# Mutating a minibinder against a blue copper domain protein

A phenylalanine on a surface loop is the landmark of this site, which also takes in neighbouring loops and strands. The target is a blue (type 1) copper domain-containing protein from a Gemmatimonadaceae bacterium, and the binder is an 80-residue minibinder. All structures and effects on binding here are computed, not measured.

Target sequence: MRDVRGAVFTVLLAMSAACNSRAAAPPEQRATRPRPSGPAAQPARGVIHTVFMLLDGEGFRFEPGYLTVNAGDGVRFQMVSGVPHNVAFDEHFIPAGAQPQLAANLAVLGARELAAPVVTTIDSAYVVSTTGLPRGDYLFYCAPHRSLNMHGVLTVR

Starting binder: SERLRRTVRKGRRNLREIRERLETELNRRILRVFETRFERASREGDEEKVKKLLRALVRWTSEAGIPLDRKDLRRLARSL

Co-folded model of the target and the binder:
């Protein structure tokens, strides 16, 4: 219904950028700035699987505790109960060479390194993309409850 | 090196003892992740990685409440 105004918004943003483009040397500015290290994030393109983060009679846990996905799928980690939770990975327990792409895919969630943000709101969730990840097993855990063995295993095919 | 070979032998014994005590499929899958990484690091001769993996294994057994001989596990961890 308001889609017609989307084109107007684009024109306004372009005008602002054009005014600042009087700086004469964009290529030199690119050459002098450090390039971001690591690969670009790659969004999930396949099936979205859900893993619940919860506390019940079996303790603090992910449900399911292990799952197999195809590379390109996403895994939605959803807060259900027993706050706080997150999903984190240890670089020693993921496939060789997986860390740069996994970190990039997590960074769009606000992750620091291989740890996604802590969530405290029931039904809050984020999707971890497996796009670009090597095949193999990925050990993950909840950092707040690591000492209570809140771990899971993600197998990427 | 002789030190690496000794460490790998001790690690394999610990992995076997842990495997015999696991009661859940999740813990068996977790241990398989440790085993896969440990054997790869051993084949590559990466002594620092082997030590780091064994320290992480000892930590995980404590976190999981696995009923193992804690004196032997602590002794191994101290020697790493």
């Amino acid at each position: 219904m308001r889609d017609v105004r989307g084109a107007v918004f684009t024109v306004l943003l372009a005008m602002s950028a054009a005014c600042n483009s009087r700086a004469a040397a964009p290529p030199e500015q690119r050459a002098t700035r450090p390039r971001p290290s690591g690969p670009a994030a790659q969004p999930a393109r396949g099936v979205i699987h859900t893993v619940f983060m919860l506390l019940d009679g079996e303790g603090f846990r992910f449900e399911p505790g292990y799952l197999t996905v195809n590379a390109g799928d996403g895994v939605r980690f959803q807060m259900v109960s027993g706050v706080p939770h997150n999903v984190a990975f240890d670089e020693h327990f993921i496939p060789a060479g997986a860390q740069p792409q996994l970190a990039a895919n997590l960074a769009v969630l606000g992750a620091r390194e291989l740890a996604a943000p802590v969530v405290t709101t029931i039904d809050s969730a984020y999707v971890v993309s497996t796009t670009g990840l090597p095949r193999g097993d990925y050990l993950f855990y909840c950092a707040p409850h690591r000492s209570l063995n809140m771990h899971g295993v993600l197998t990427v095919r | 090196s002789e030190r690496l070979r000794r460490t790998v032998r001790k690690g394999r014994r610990n992995l076997r003892e842990i495997r015999e005590r696991l009661e859940t499929e999740l813990n068996r899958r977790i241990l398989r992740v440790f085993e896969t990484r440990f054997e790869r690091a051993s084949r590559e001769g990466d002594e620092e990685k082997v030590k780091k993996l064994l320290r992480a294994l000892v930590r995980w057994t404590s976190e999981a409440g696995i009923p193992l001989d804690r004196k032997d596990l602590r002794r191994l961890a101290r020697s790493l």

That phenylalanine is target F93, and the binder faces the site with helices 2 and 3. Each candidate mutates the baseline, the best design so far, and is compared with it.

## E63Q

Is predicted binding preserved with E63Q? Yes, essentially, and the baseline stays. On helix 3, glutamine keeps glutamate's contact with target S147 but lacks the charge for its salt bridge to target R146. Binder R32 meanwhile pairs with target D137, which may compensate.

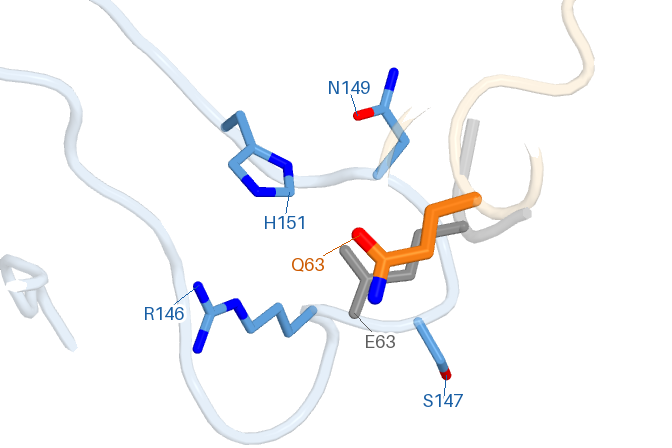
E63Q near target R146 and S147, with the old side chain gray, the new one orange and target residues blue. These views use one predicted model apiece and draw its polar contacts as dashes; the text counts only contacts that most of the models share.

## F34L and R37W

What do F34L and R37W do to predicted affinity? They lower it sharply and are dropped. In the baseline, both helix 2 residues lie against target F93, and R37 also reaches target I94. The variant cannot be placed reliably, so neither the smaller leucine nor the bulky tryptophan can be singled out.

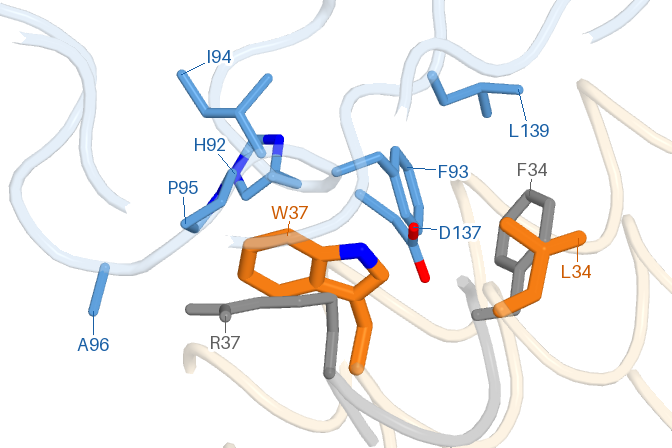
F34L and R37W laid onto the earlier pose, near target F93 and I94.

## E25K and A56L

How do E25K and A56L rate for predicted binding? Harmful, most likely, so neither is kept. Lysine on helix 2 still rests on target Y66 despite the reversed charge. Leucine on helix 3 keeps alanine's contact with target F93 and adds H92. These contacts do not explain the decline.

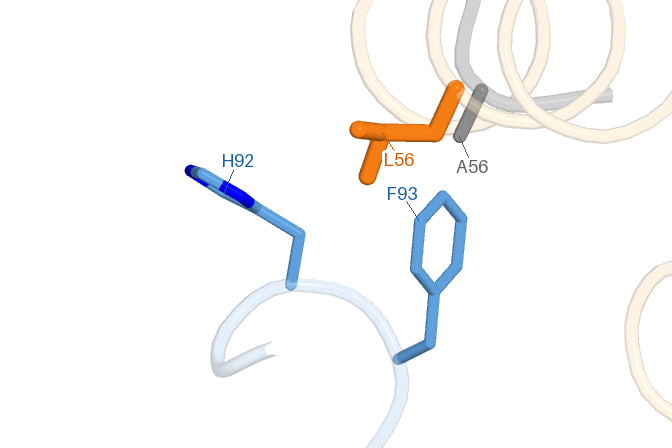
A56L near target H92 and F93, with the old binder laid onto the new pose.

## I30E

Would I30E be a gain or a loss for predicted binding? A large loss, and it is discarded. The helix 2 isoleucine packs against target L139 and H151, whereas the variant finds no dependable pose. Burying a carboxylate against this largely nonpolar surface is probably costly.

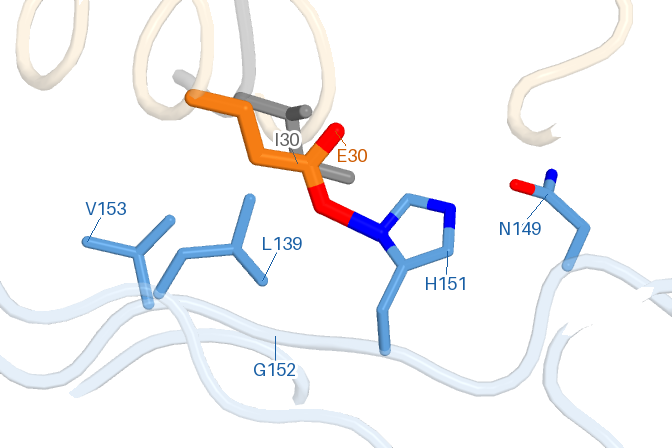
I30E near target L139, H151 and V153.

## V33M and E63Q

Do V33M and E63Q make the modelled association less stable? Yes, so the baseline stands. Valine on helix 2 touches target F93 and V153; methionine also reaches D137, Y138 and L139, while binder R29 leaves V153. E63Q again removes a salt bridge but is neutral alone, so suspicion falls on methionine, perhaps too long for this spot.

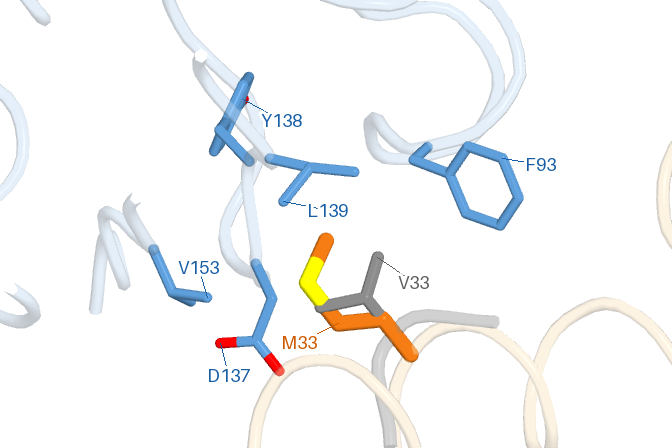
V33M among target F93, D137, L139 and V153.

## K49Y and W60T

Do K49Y and W60T raise predicted binding? They don't; they lower it greatly and are set aside. On helix 3, tyrosine turns a glancing contact with target H92 into packing and a backbone hydrogen bond. Threonine, however, loses tryptophan's packing on target H151 and hydrogen bond to N149. Losing the large ring plausibly outweighs the new bond.

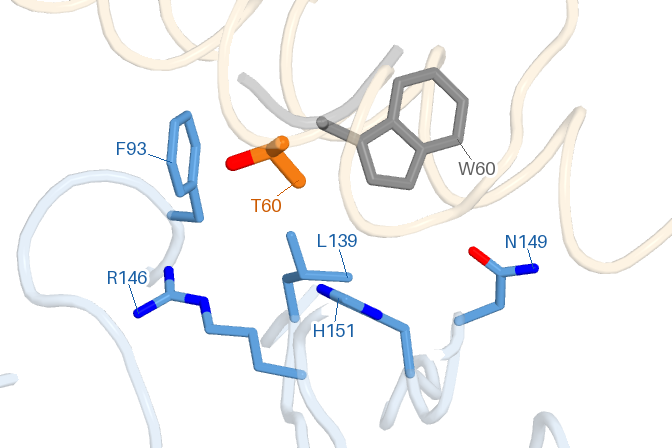
W60T near target N149 and H151.

## T7V and L68F

Is predicted binding preserved with T7V and L68F? Preserved and improved, making this the new baseline. Neither position 7 on helix 1 nor position 68 in a loop has steady contact with the target, before or after. The more hydrophobic side chains might firm up the binder's fold, but the interface offers no explanation.

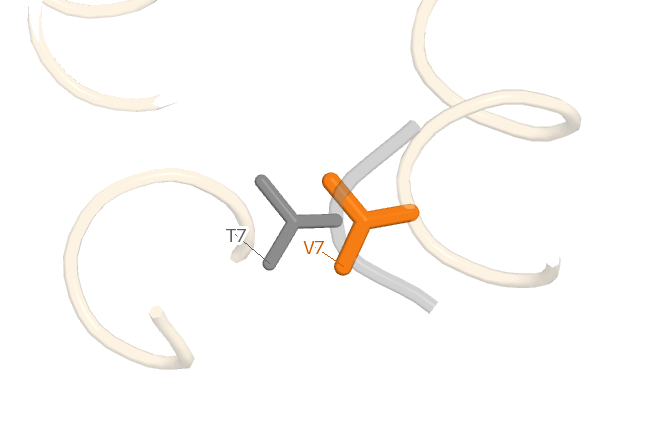
T7V, with no target residue close enough to draw.

## E25Y and A64N

What do E25Y and A64N do to predicted affinity? They lower it steeply, and neither goes forward. Tyrosine loses glutamate's contact with target Y66. On helix 3, alanine fits against target N149, while asparagine only grazes N149 and H151. Binder R29 gains polar bonds to target Y66 and D137, apparently too little to compensate.

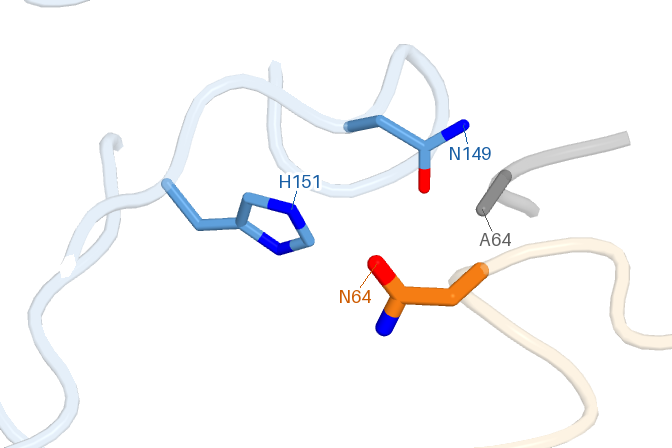
A64N beside target N149 and H151.

## I30Y and R37I

How do I30Y and R37I rate for predicted binding? Very harmful, most likely, so both are dropped. Tyrosine keeps the packing on target L139 and H151 and adds V153. Isoleucine retains target F93 but cannot make arginine's hydrogen bonds to the I94 and D137 backbone. Binder N27 and W60 also release target N149, perhaps because the larger ring disturbs the fit.

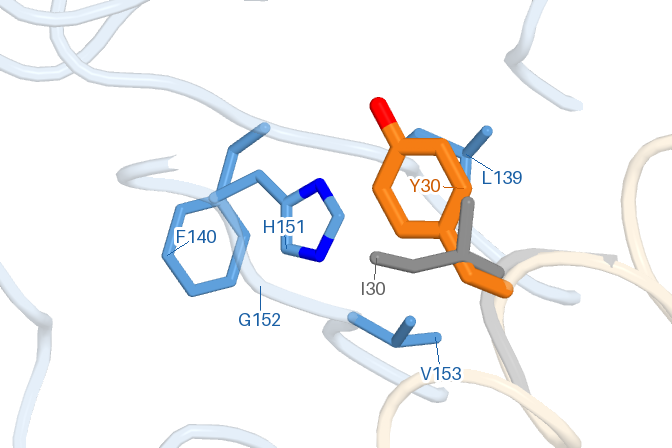
I30Y against target L139, H151 and V153.

## F34Y and A64G

Would F34Y with A64G be a gain or a loss for predicted binding? A large loss, leaving the baseline unchanged. Tyrosine stays on target F93 and adds L139. Glycine trades alanine's packing on target N149 for a backbone hydrogen bond, while binder N27 and W60 lose their bonds to that residue. Glycine's flexibility may loosen the end of helix 3.

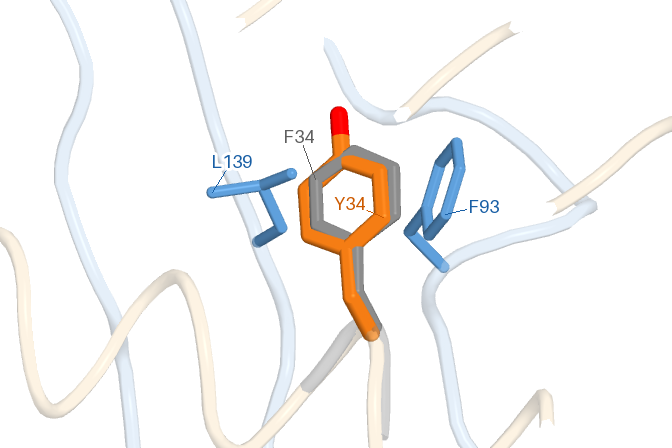
F34Y beside target F93 and L139.

## R37N

Does R37N make the modelled association less stable? No, it becomes more stable, and this is the new baseline. Asparagine gives up arginine's packing and backbone hydrogen bonds, only brushing target H92, F93 and I94. Binder R40 now bonds to the target I94 backbone instead. A short, neutral, polar side chain may leave R40 room to reach it.

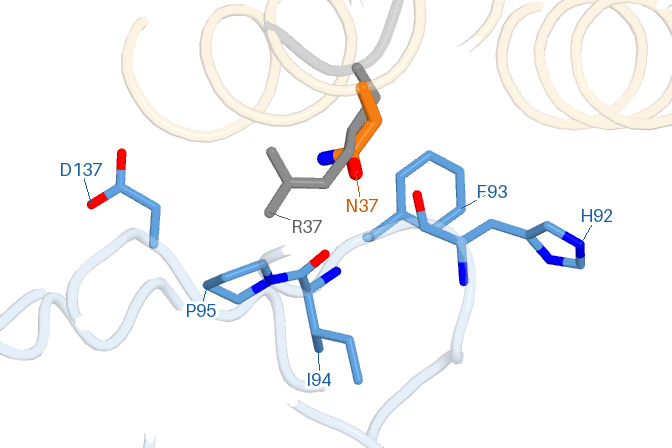
R37N near target H92, F93 and I94.

## F34Y

Does F34Y alone raise predicted binding? It doesn't; binding is flat, and the baseline stays. Either ring packs on target F93, so the hydroxyl seems tolerated. Binder V33 gains target L139 as W60 loses its bond to target N149. This points to A64G in the earlier pairing, although the baseline has since changed.

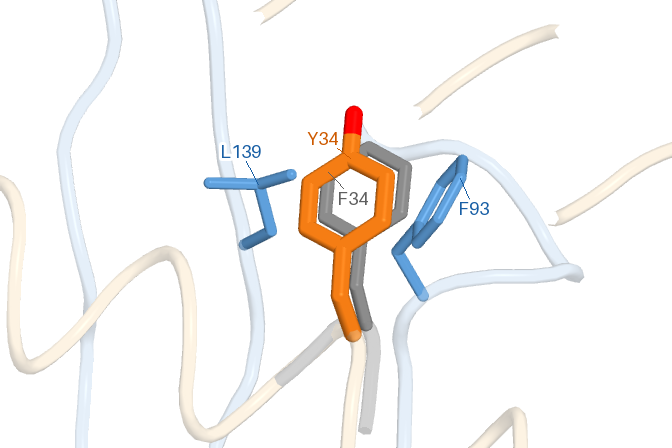
F34Y next to target F93 and L139.

## L53W and W60L

Is predicted binding preserved with L53W and W60L? No, it is greatly reduced, and both are discarded. On helix 3, tryptophan at 53 touches target F93 just as leucine does. Leucine at 60 loses the hydrogen bond to target N149 and makes no lasting contact. That bond also disappears with the neutral F34Y, so lost bulk at 60 or crowding at 53 is a likelier cause.

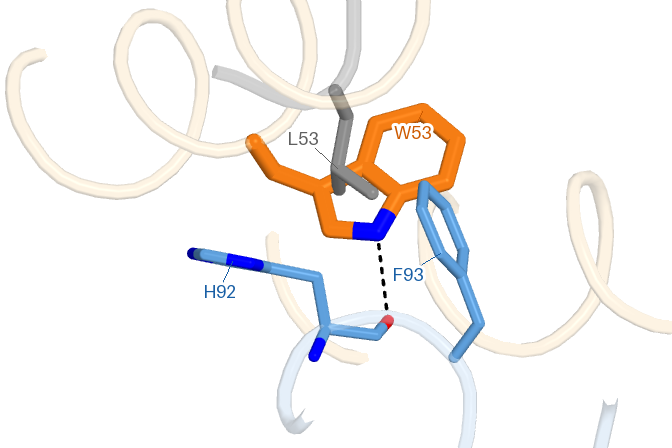
L53W beside target H92 and F93.

## N37E and D69S

What do N37E and D69S do to predicted affinity? They lower it and are not kept. Loop position 69 has no steady target contact either way. Glutamate, like asparagine, skims the target's H92 loop, but binder R40 loses its bond to target I94. The new negative charge may draw R40 away.

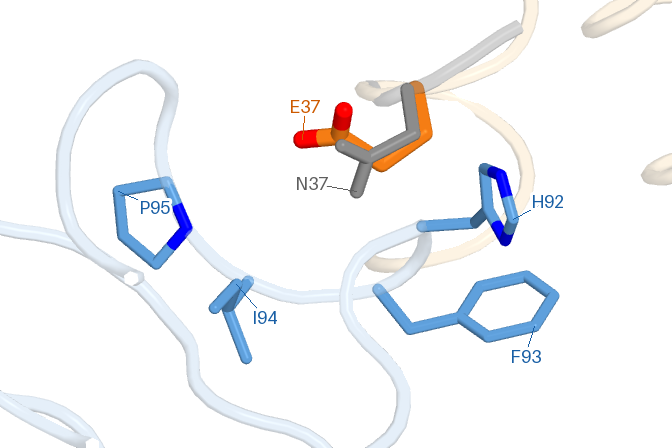
N37E near target H92, F93, I94 and P95.

## N37I and R40F

How do N37I and R40F rate for predicted binding? Strongly harmful, most likely, so the baseline holds. Isoleucine gains packing on target F93. Phenylalanine on helix 2, however, loses arginine's hydrogen bond to the target I94 backbone and its contact with A96. An exposed backbone probably suits a polar partner better than a nonpolar ring.

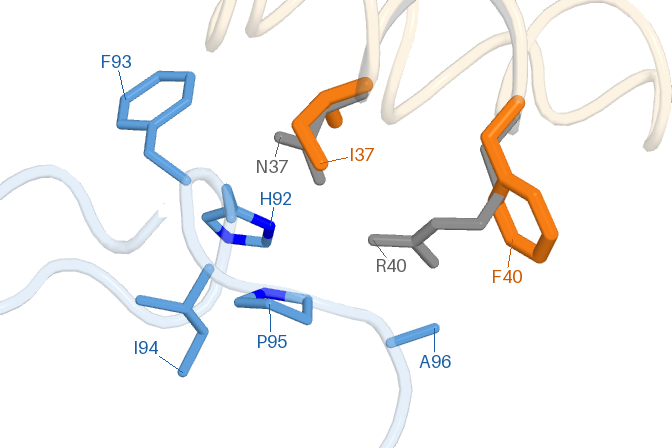
N37I and R40F near target F93, I94 and A96.

## K49E and L53E

Would K49E with L53E be a gain or a loss for predicted binding? A heavy loss, and neither is retained. K49 packs on target H92 and L53 on target F93, but the glutamates scarcely reach them. Binder N37 gains a backbone bond to target H92, while R40 and W60 lose their hydrogen bonds. Acids likely fare poorly against an aromatic ring and near target D90 and E91.

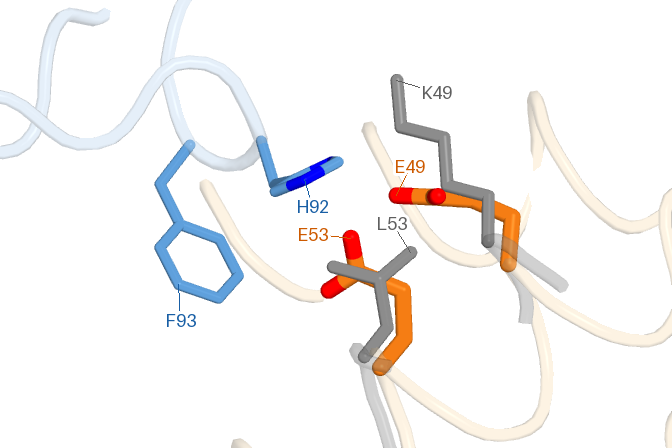
K49E and L53E near target H92 and F93.

## E25P and A64G

Do E25P and A64G make the modelled association less stable? Yes, much less, so both are dropped. Proline loses the contact with target Y66, and glycine keeps only a faint one with target N149. Both residues tend to destabilize helices, and either could be responsible.

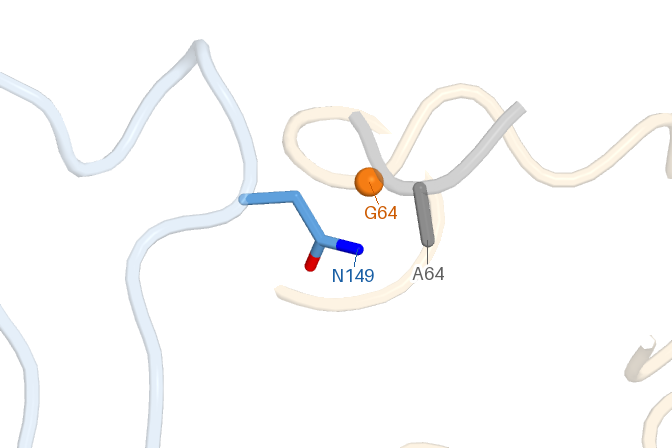
A64G beside target N149.

## A41Y and D46S

Do A41Y and D46S raise predicted binding? They do, and they join the baseline. Alanine on helix 2 has no steady target contact, whereas tyrosine packs on target H92 and hydrogen-bonds to its backbone. Loop position 46 stays off the interface. Binder R32 also pairs with target D137, and R59 is no longer close to the like-charged target R146. Tyrosine's reach is a plausible cause, though it is not tested alone.

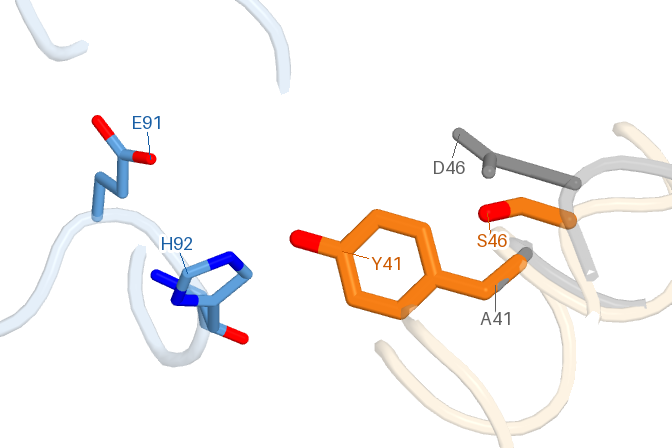
A41Y and D46S, with target E91 and H92.

## L26E and Y41L

Is predicted binding preserved with L26E and Y41L? No, it is reduced, and the baseline stays. On helix 2, leucine 26 covers target G65, Y66 and G152, but glutamate keeps only Y66. Leucine at 41 loses tyrosine's hold on target H92. The binder shifts and its E25 and R29 leave target Y66, probably because both ends of the contact have weakened.

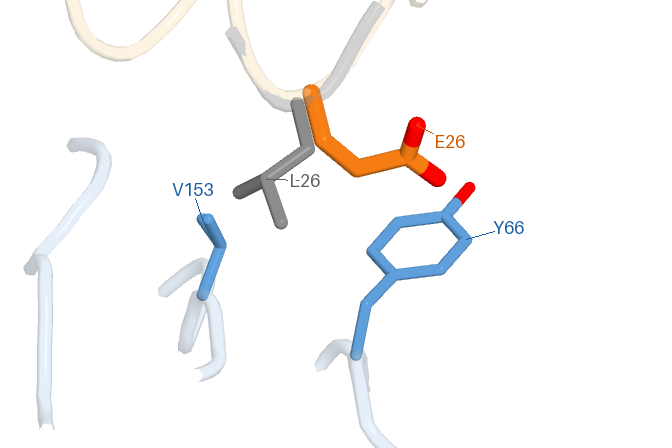
L26E near target Y66 and V153, with the old binder laid onto the new pose.

## The final design

The best design carries T7V, R37N, A41Y, D46S and L68F. Its predicted binding is far better than the starting design's, and its interface is modelled with confidence.

Final binder: SERLRRVVRKGRRNLREIRERLETELNRRILRVFETNFERYSREGSEEKVKKLLRALVRWTSEAGIPFDRKDLRRLARSL

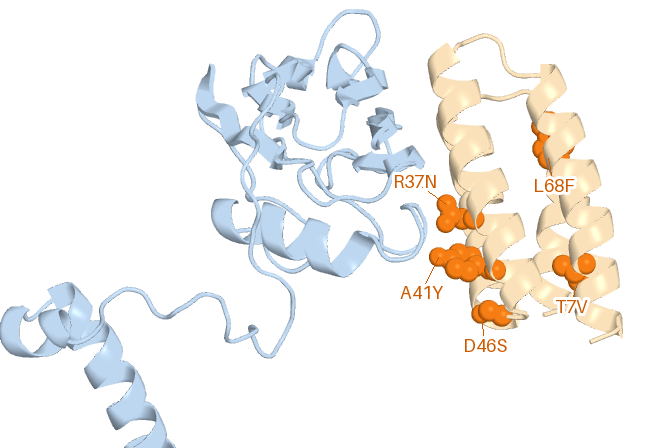
The final complex, with the target pale blue, the binder pale orange and side chains that differ from the start as orange spheres.

## What this target wants

The predictions favor nonpolar cover for target F93 from binder V33, F34, L53 and A56, with tyrosine also tolerated at 34. On the target's strands, they favor aliphatic side chains: L26 against Y66 and G152, I30 against L139, and a compact V33 reaching V153.

Along the target's H92 to A96 loop, they favor backbone hydrogen bonds from binder R40 and Y41, a short neutral asparagine at 37, and lysines at 49 and 52 against H92. Binder E25 and R29 rest on target Y66, and R32 pairs with target D137, while the salt bridge from position 63 appears dispensable.

The predictions disfavor acid at binder position 30 most clearly. On the weaker evidence of paired mutations, they also disfavor acids at 26, 37, 49 and 53, larger side chains at 30 and 33, shrinking W60, and replacing E25 or A64. Extra contacts alone do not ensure better predicted binding.